Designing a minibinder against an IS200-like transposase domain

This site on a bacterial transposase IS200-like domain-containing protein poses a problem of mixed chemistry. Greasy side chains on its strands and a neighbouring helix lie among histidines, lysine and arginines, so a small helical binder must cover nonpolar surface while accommodating polar and charged groups.

Target sequence: MPRRPRGSTGAFTYHVLNRAVRRALLFDTPADYERFEQVLMQALQRVPVLLLAYCAMPNHWHLIVWADKVSDLSRFMHWLTMTHAQRWHAQHGTAGTGPVYQGRFKGVPIESDAHLLTACRYVERNAFSGGLVARAEEWRWSSAWRRCNHREDELLHTWPIPVPSNWLESLNQA

Starting binder: QEEALEIIARAVEEILELAREYVDEFEGSGLAEELRELIAAVAERYAGSADSETLYEAFFRLIAIVDRIDWEEEQ

A model of the two together, with the target as the first chain:
């Protein structure tokens, strides 16, 4: 994974997110989260994008990803959201009843190592901040959980910078 | 460089619009007014900014506000 910043080609680490339509959930049961993680794994196999961190919350999710070019980011995000929405409708028997996601994904390039650490911390502590768990690593549907349980190889790529030695502690401070 | 800055600026504008729509549809009157004021303060502080640090901070603050609204509605 190159560490050099990119200009016009769009090769960056990105903070990306999407969310359900108002008053709806993306995930109600563990099986809903598991299906999303399966779609995410399939997307990572189809498009050359690397996943560095994520957190799936009941009505939204955040990813930190690396892409060599912005077109790969767009292809990845489109395939992920369309496929997840189609499977969501199939599971719930709601084909033709309207969109699952509020709109297209939101995303920004991350231009520094300091911003990368800030973004990863925000993402990995999202369930702790939202009050769903007492500790960030307890949230099964997150990269914090996977790293703490040695399950990172199934979805995650190593970071372009070392993970700080106090990382887990930093996720859990108020 | 200019391309990355333009992407960040567009993302800030999009999340700002989303946050405003969320608050306008949020029917808790006292909390809605507080969140509307926070959104306006972020928009005013970062409006017209040409540097990526300022725009990136605005993006984070607005995401956090939208996440707060989601949490209030899910409780």
């Amino acid at each position: 994974m190159p560490r050099r910043p990119r200009g016009s080609t769009g090769a960056f680490t990105y903070h990306v997110l999407n969310r359900a339509v108002r008053r709806a959930l993306l995930f109600d049961t563990p099986a809903d989260y598991e299906r999303f993680e399966q779609v995410l794994m399939q997307a990572l196999q189809r498009v050359p994008v690397l996943l560095l961190a994520y957190c799936a919350m009941p009505n939204h999710w955040h990813l930190i990803v690396w892409a060599d070019k912005v077109s790969d980011l767009s292809r990845f995000m489109h395939w992920l959201t369309m496929t997840h929405a189609q499977r969501w409708h199939a599971q719930h028997g709601t084909a033709g009843t309207g969109p699952v996601y509020q709109g297209r994904f939101k995303g920004v390039p991350i231009e520094s190592d300091a911003h990368l650490l800030t973004a990863c911390r925000y993402v990995e502590r999202n369930a702790f901040s939202g009050g769903l768990v007492a500790r960030a690593e307890e949230w099964r549907w997150s990269s914090a959980w996977r790293r703490c349980n040695h399950r990172e190889d199934e979805l995650l790529h190593t970071w372009p910078i070392p993970v700080p030695s106090n990382w887990l502690e930093s996720l859990n401070q108020a | 460089q200019e391309e990355a800055l333009e992407i960040i600026a567009r993302a800030v504008e999009e999340i700002l619009e989303l946050a405003r729509e969320y608050v306008d549809e949020f029917e808790g009157s006292g909390l809605a007014e507080e969140l509307r004021e926070l959104i306006a303060a972020v928009a005013e502080r970062y409006a017209g900014s040409a540097d990526s640090e300022t725009l990136y901070e605005a993006f984070f603050r607005l995401i956090a506000i939208v996440d707060r609204i989601d949490w209030e509605e899910e409780q």

Nothing here is measured: each complex is a predicted structure, and each verdict on binding rests on how its modelled interface scores. Substitutions are always in the binder, and each design is compared with the parent sequence, the best one up to that point.

1. Asparagine goes in place of Ala4, which grazes target Pro109 and Glu111, and histidine in place of Tyr56, which rests on target Val108, Ile110 and His115. Computed binding goes up, and both are carried forward. Asn4 hydrogen-bonds to Glu111, while His56 gives up Ile110 but hydrogen-bonds to the Pro109 backbone. Either polar contact could be responsible.

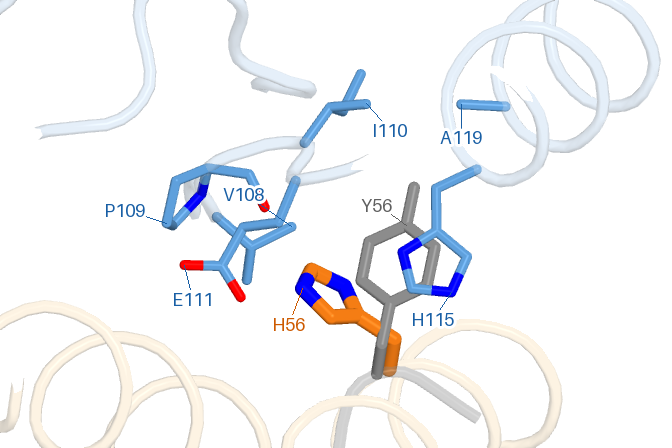
Histidine in place of Tyr56 near target Val108, Pro109 and His115, with the old side chain gray, the new one orange and target residues blue. Throughout, dashed lines are the polar contacts of just the one model drawn; only those that persist from model to model count as bonds in the text.

2. The design has phenylalanine in place of Ile63, a third-helix residue lying against target Tyr122. Predicted binding is sharply reduced, and no reliable complex emerges. The rigid ring is probably too bulky for this position.

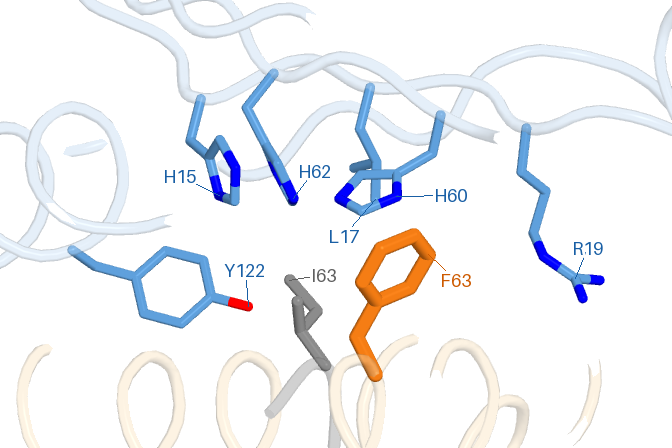
Phenylalanine in place of Ile63, with target Leu17, His62 and Tyr122.

3. Tryptophan is tried in place of Phe59, which touches target Val108. The design is superior by the score and becomes the parent sequence. The indole spreads over target His15, Leu17, Lys106, Gly107 and Val108 and hydrogen-bonds to His15. A broad ring with a hydrogen-bond donor seems to suit these strands, even though binder Asp67 and Asp70 lose their salt bridges to target Arg19.

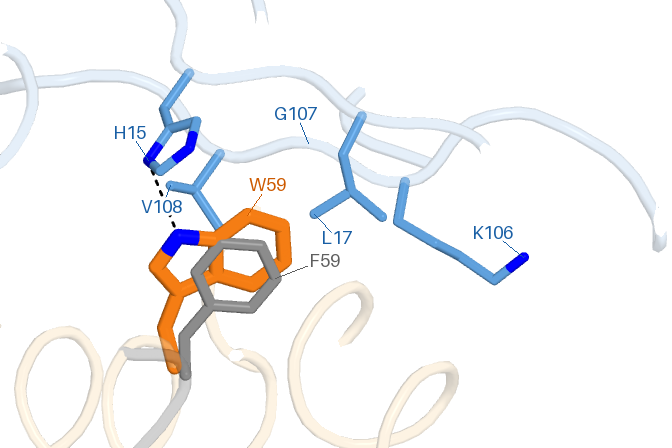
Tryptophan in place of Phe59, with target His15, Leu17 and Val108.

4. Lysine goes in place of Glu14, a first-helix residue touching target Met1 and Lys106. Computed binding drops steeply. Lys14 finds no lasting partner, and the binder's backbone hydrogen bonds to target Arg19 and Asn59 disappear. Repulsion from target Arg104 and Lys106 is a likely cause.

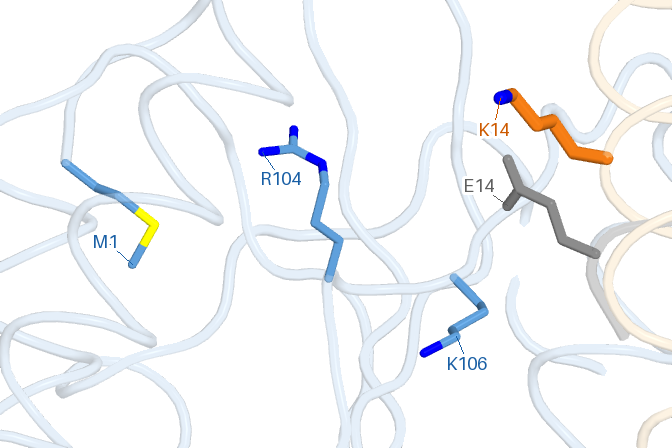
Lysine in place of Glu14, with target Met1, Arg104 and Lys106.

5. This design puts valine in place of Leu5, which brushes target Glu111, and proline in place of Asp67, which contacts target His60 and hydrogen-bonds to His62 and Tyr122. It is far inferior by the score. Val5 makes no stable contact, and Pro67 retains only His60. Proline cannot supply those hydrogen bonds and may distort the helix, though its effect is not isolated.

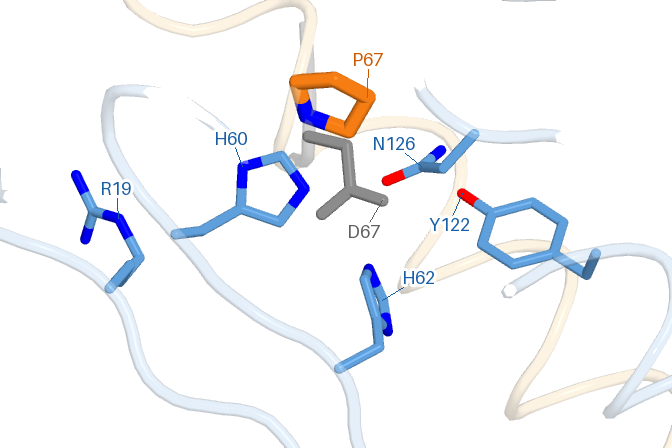
Proline in place of Asp67, with target His60, His62 and Tyr122.

6. Aspartate goes in place of Asn4, the hydrogen-bond partner of target Glu111, and lysine in place of Asp67, the partner of target His62 and Tyr122. Predicted binding is greatly reduced, with no dependable docking arrangement. Both may introduce repulsion, Asp4 near Glu111 and Lys67 near target Arg19.

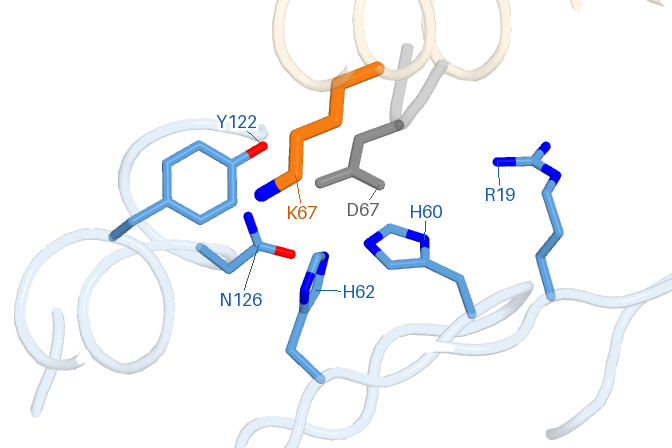
Lysine in place of Asp67, overlaid on the parent pose, with target Arg19, His62 and Tyr122.

7. Tyrosine in place of Glu3, which has no regular target contact, comes with glutamate in place of Phe60, which lies on target Thr118, Ala119 and Tyr122. Computed binding goes far down, and the model cannot place the binder confidently. Burying a carboxylate on this largely nonpolar helix face is the likelier problem, although Tyr3 cannot be excluded.

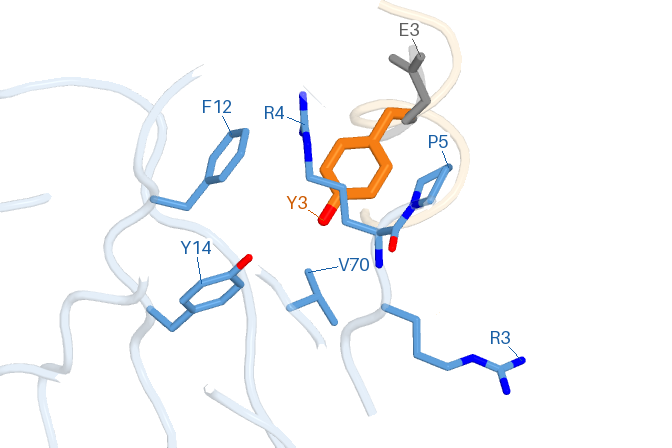
Tyrosine in place of Glu3, overlaid on the parent pose, with target Arg3, Arg4 and Phe12.

8. Glutamine goes in place of Glu53, which hydrogen-bonds to target His115, and alanine in place of Trp59, which covers the target strands from His15 across to Val108. The design is inferior by the score. The binder shifts, Gln53 loses its contact, and Ala59 reaches only Val108. Removing the indole plausibly matters, given design 3, but the lost His115 bond may contribute.

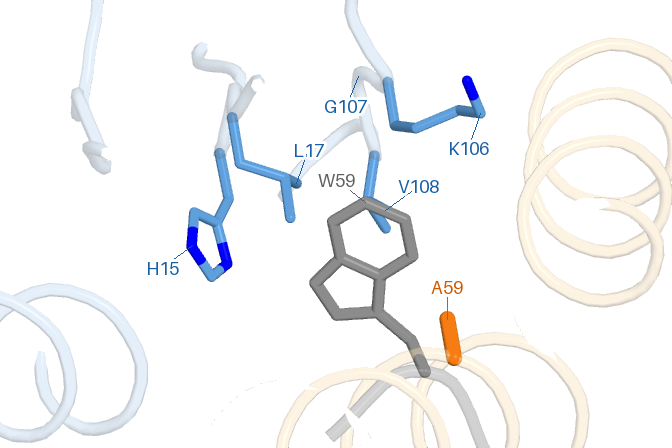
Alanine in place of Trp59, with target His15, Leu17 and Val108.

9. Leucine is tried in place of Phe60, the ring against target Thr118, Ala119 and Tyr122. Computed binding goes down. The binder moves, Leu60 only skims Thr118, and binder Ile69 loses its backbone hydrogen bonds to target Arg19 and Asn59. With its present neighbours, leucine apparently fails to settle against the target helix.

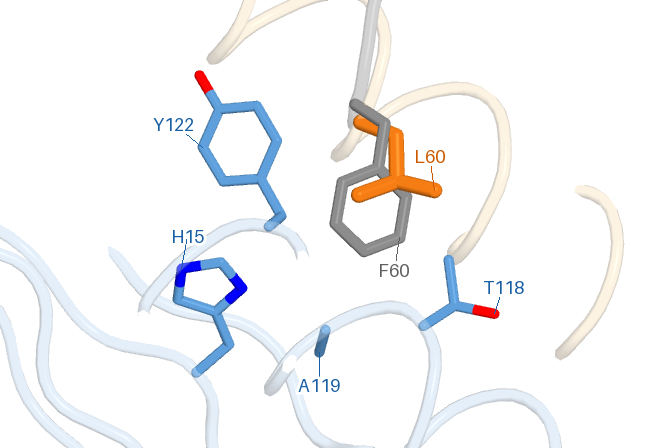
Leucine in place of Phe60, with target Thr118, Ala119 and Tyr122.

10. The substitutions are leucine in place of Ile8, which contacts target Val108, Pro109 and Glu111, and valine in place of Ala64, which is just within reach of target Tyr122. Predicted binding is much reduced. Leu8 loses Glu111, Val64 presses on Tyr122, and the Ile69 backbone bonds vanish. Altered shape at either position may unseat the binder, but these contacts do not explain so large a drop.

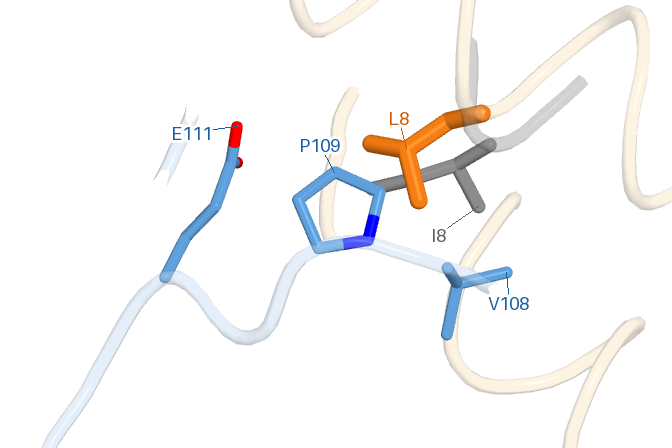
Leucine in place of Ile8, with target Val108, Pro109 and Glu111.

11. Lysine goes in place of Asn4, which hydrogen-bonds to target Glu111. Predicted binding is essentially unchanged, and the parent sequence stays. Lys4 lies against Glu111 without the hydrogen bond, while binder Asp70 regains a salt bridge to target Arg19. The Asn4 bond therefore seems dispensable.

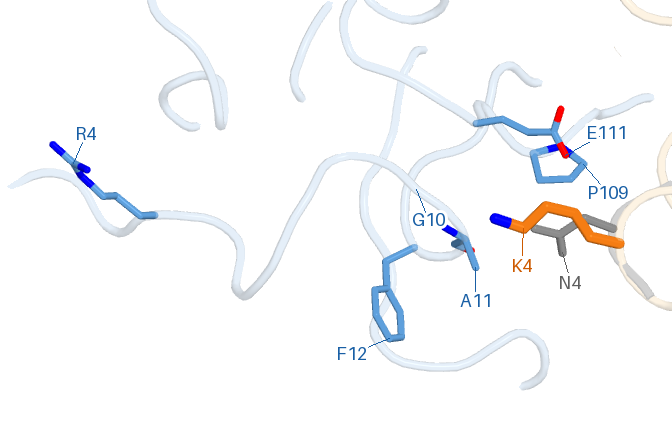
Lysine in place of Asn4, with target Phe12, Pro109 and Glu111.

12. This design has glycine in place of Ala11, which lightly touches target Gly107 and Val108, and valine in place of Ile63, which contacts target Leu17 and Tyr122. Computed binding falls. Gly11 loses touch with the target, and Val63 trades Leu17 for target His62. Glycine may loosen the first helix, or valine may fit poorly in this setting.

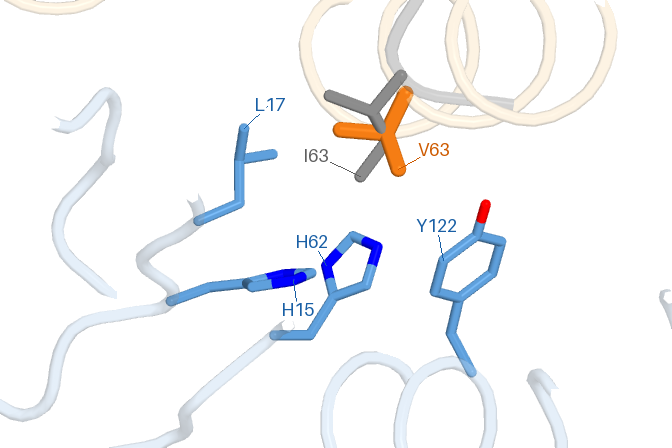
Valine in place of Ile63, with target Leu17, His62 and Tyr122.

13. Methionine is tried in place of Ile15, which has only marginal contact with target Lys106. By the score, the result is inferior. Met15 settles against Lys106, but binder Glu25 and Phe26 stop packing against target Arg22, and binder Ile63 leaves target Leu17. The local gain seems to cost fit elsewhere.

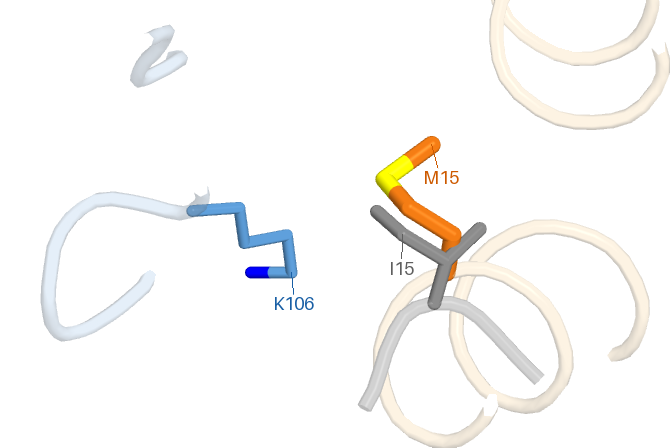
Methionine in place of Ile15, with target Lys106.

14. Tyrosine goes in place of Asn4, beside target Glu111, and threonine in place of Asp67, beside target His60, His62 and Tyr122. Predicted binding is severely reduced, and no trustworthy pose is found. Every replacement of Asp67 has accompanied a large loss, suggesting that its carboxylate matters, although each came with a second substitution.

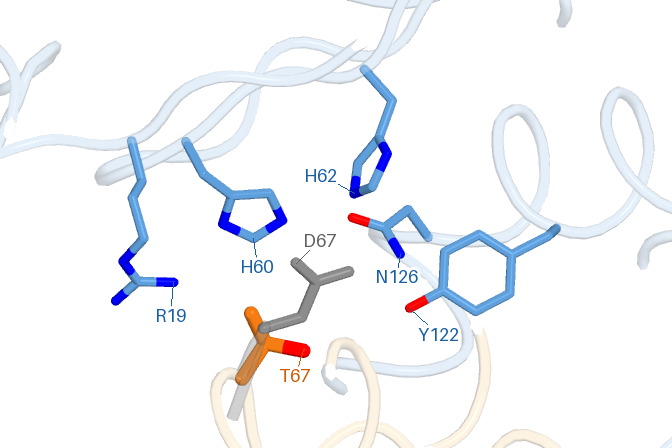
Threonine in place of Asp67, overlaid on the parent pose, with target His60, His62 and Tyr122.

15. The third helix receives leucine in place of Phe60, valine in place of Ile63 and isoleucine in place of Val66. The old residues contact, respectively, target Thr118, Ala119 and Tyr122; Leu17 and Tyr122; and Arg19. Predicted binding is improved, and all three are kept. Leu60 now meets Tyr122, Val63 holds Leu17 and Tyr122, and Ile66 preserves the backbone bond to Arg19. Binder Asp70 gains a salt bridge to Arg19, and binder Trp71 hydrogen-bonds to the target Gly130 backbone. Leu60 and Val63 each appeared in inferior designs, so the combination may reseat the helix, with no single substitution clearly responsible.

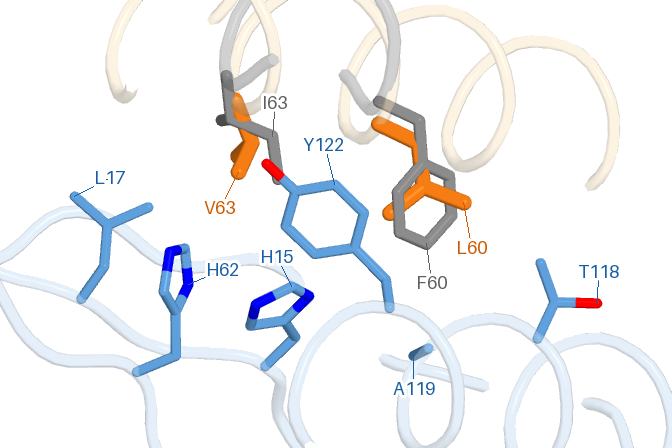
Leucine in place of Phe60 and valine in place of Ile63, with target Leu17, Thr118 and Tyr122.

16. Phenylalanine goes in place of Leu62, which makes no persistent contact with the target. Computed binding goes down. Phe62 makes none either, yet binder Trp71 loses target Pro58, Gly130 and Leu132. The effect is presumably indirect, perhaps through the binder's internal packing.

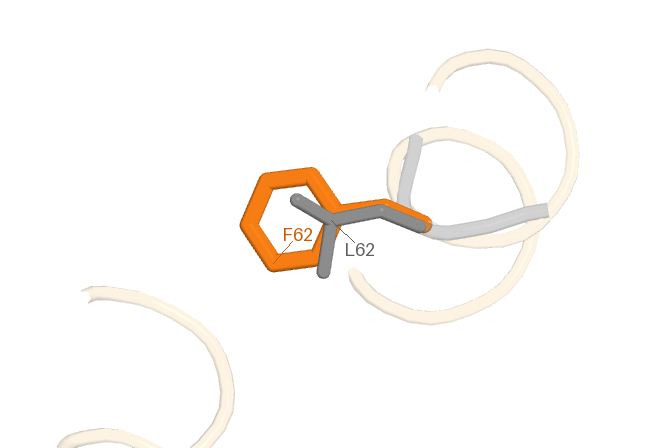
Phenylalanine in place of Leu62, with no target residue near enough to draw.

17. Isoleucine is tried in place of Asp70, which forms salt bridges with target Arg19 and Arg22 and hydrogen-bonds to the Arg23 backbone. The design is markedly inferior by the score. Ile70 lies against target Arg19, Asn59 and His60, with a backbone bond to Asn59, while binder Trp71 leaves target Gly130. The branched side chain may fit too poorly to repay the lost polar contacts.

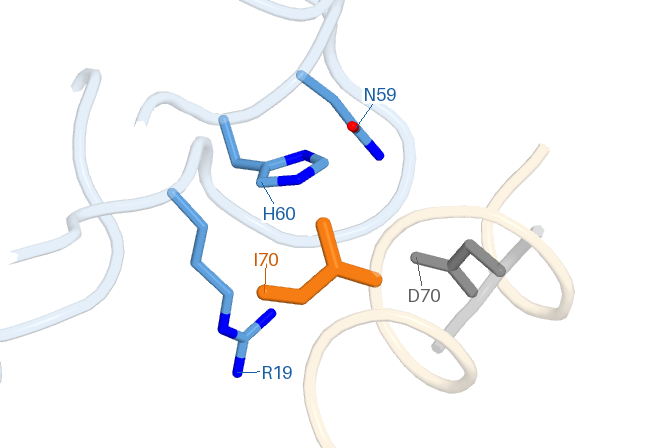
Isoleucine in place of Asp70, with the old binder overlaid on the new pose, beside target Arg19, Asn59 and His60.

18. Glycine goes in place of Glu25, salt-bridged to target Arg22, and methionine in place of Asp70, salt-bridged to target Arg19 and Arg22. Computed binding goes up, and both are retained. Gly25 barely reaches Arg22 and Arg23, while Met70 lies along Arg19 and target Asn59, with a backbone bond to the latter. Binder Glu73 now pairs with Arg22. Flexible methionine may fit where isoleucine does not, but the contribution of Gly25 cannot be separated.

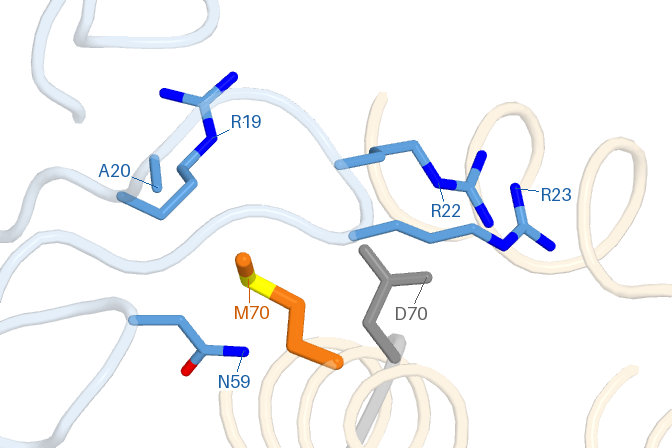
Methionine in place of Asp70, with target Arg19, Arg22 and Asn59.

Design 18 is the best overall, far superior to the start by the score and with a confidently predicted interface. It carries Asn4, Gly25, His56, Trp59, Leu60, Val63, Ile66 and Met70.

Final binder: QEENLEIIARAVEEILELAREYVDGFEGSGLAEELRELIAAVAERYAGSADSETLHEAWLRLVAIIDRIMWEEEQ

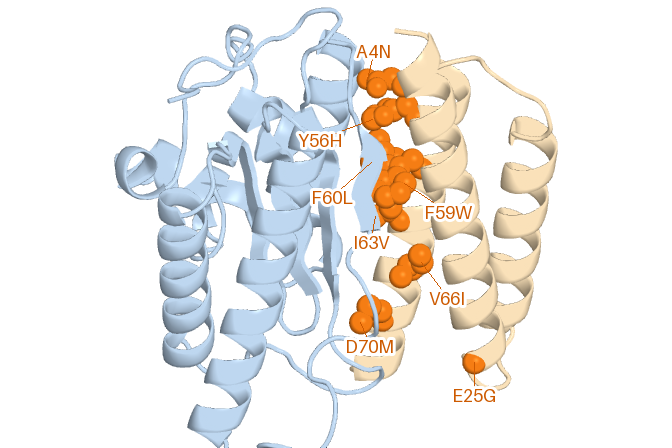
The final complex, with the target pale blue, the binder pale orange and side chains that differ from the start shown as orange spheres.

The predictions favor an interface carried mainly by the binder's third helix. Position 59 prefers tryptophan, covering the target strands and hydrogen-bonding to target His15. Positions 60 and 63 suit nonpolar side chains against target Tyr122, chosen together with position 66. Aspartate at 67 is worth keeping for target His62 and Tyr122, as are histidine at 56 for target His115 and Thr118 and tryptophan at 71 for target Gly130 and Leu132. Methionine at 70 works alongside Gly25, with binder Glu73 pairing with target Arg22 and Arg23.

On the first helix, the models favor Ile8 and Ala11 over target Val108, glutamate at 14 facing target Arg104, and isoleucine at 15, while position 4 accepts asparagine or lysine. They argue against lysine at 14, phenylalanine at 62 or 63, and isoleucine at 70. Less certainly, since these come from paired substitutions, they also discourage a charge at 60 and any replacement of Asp67.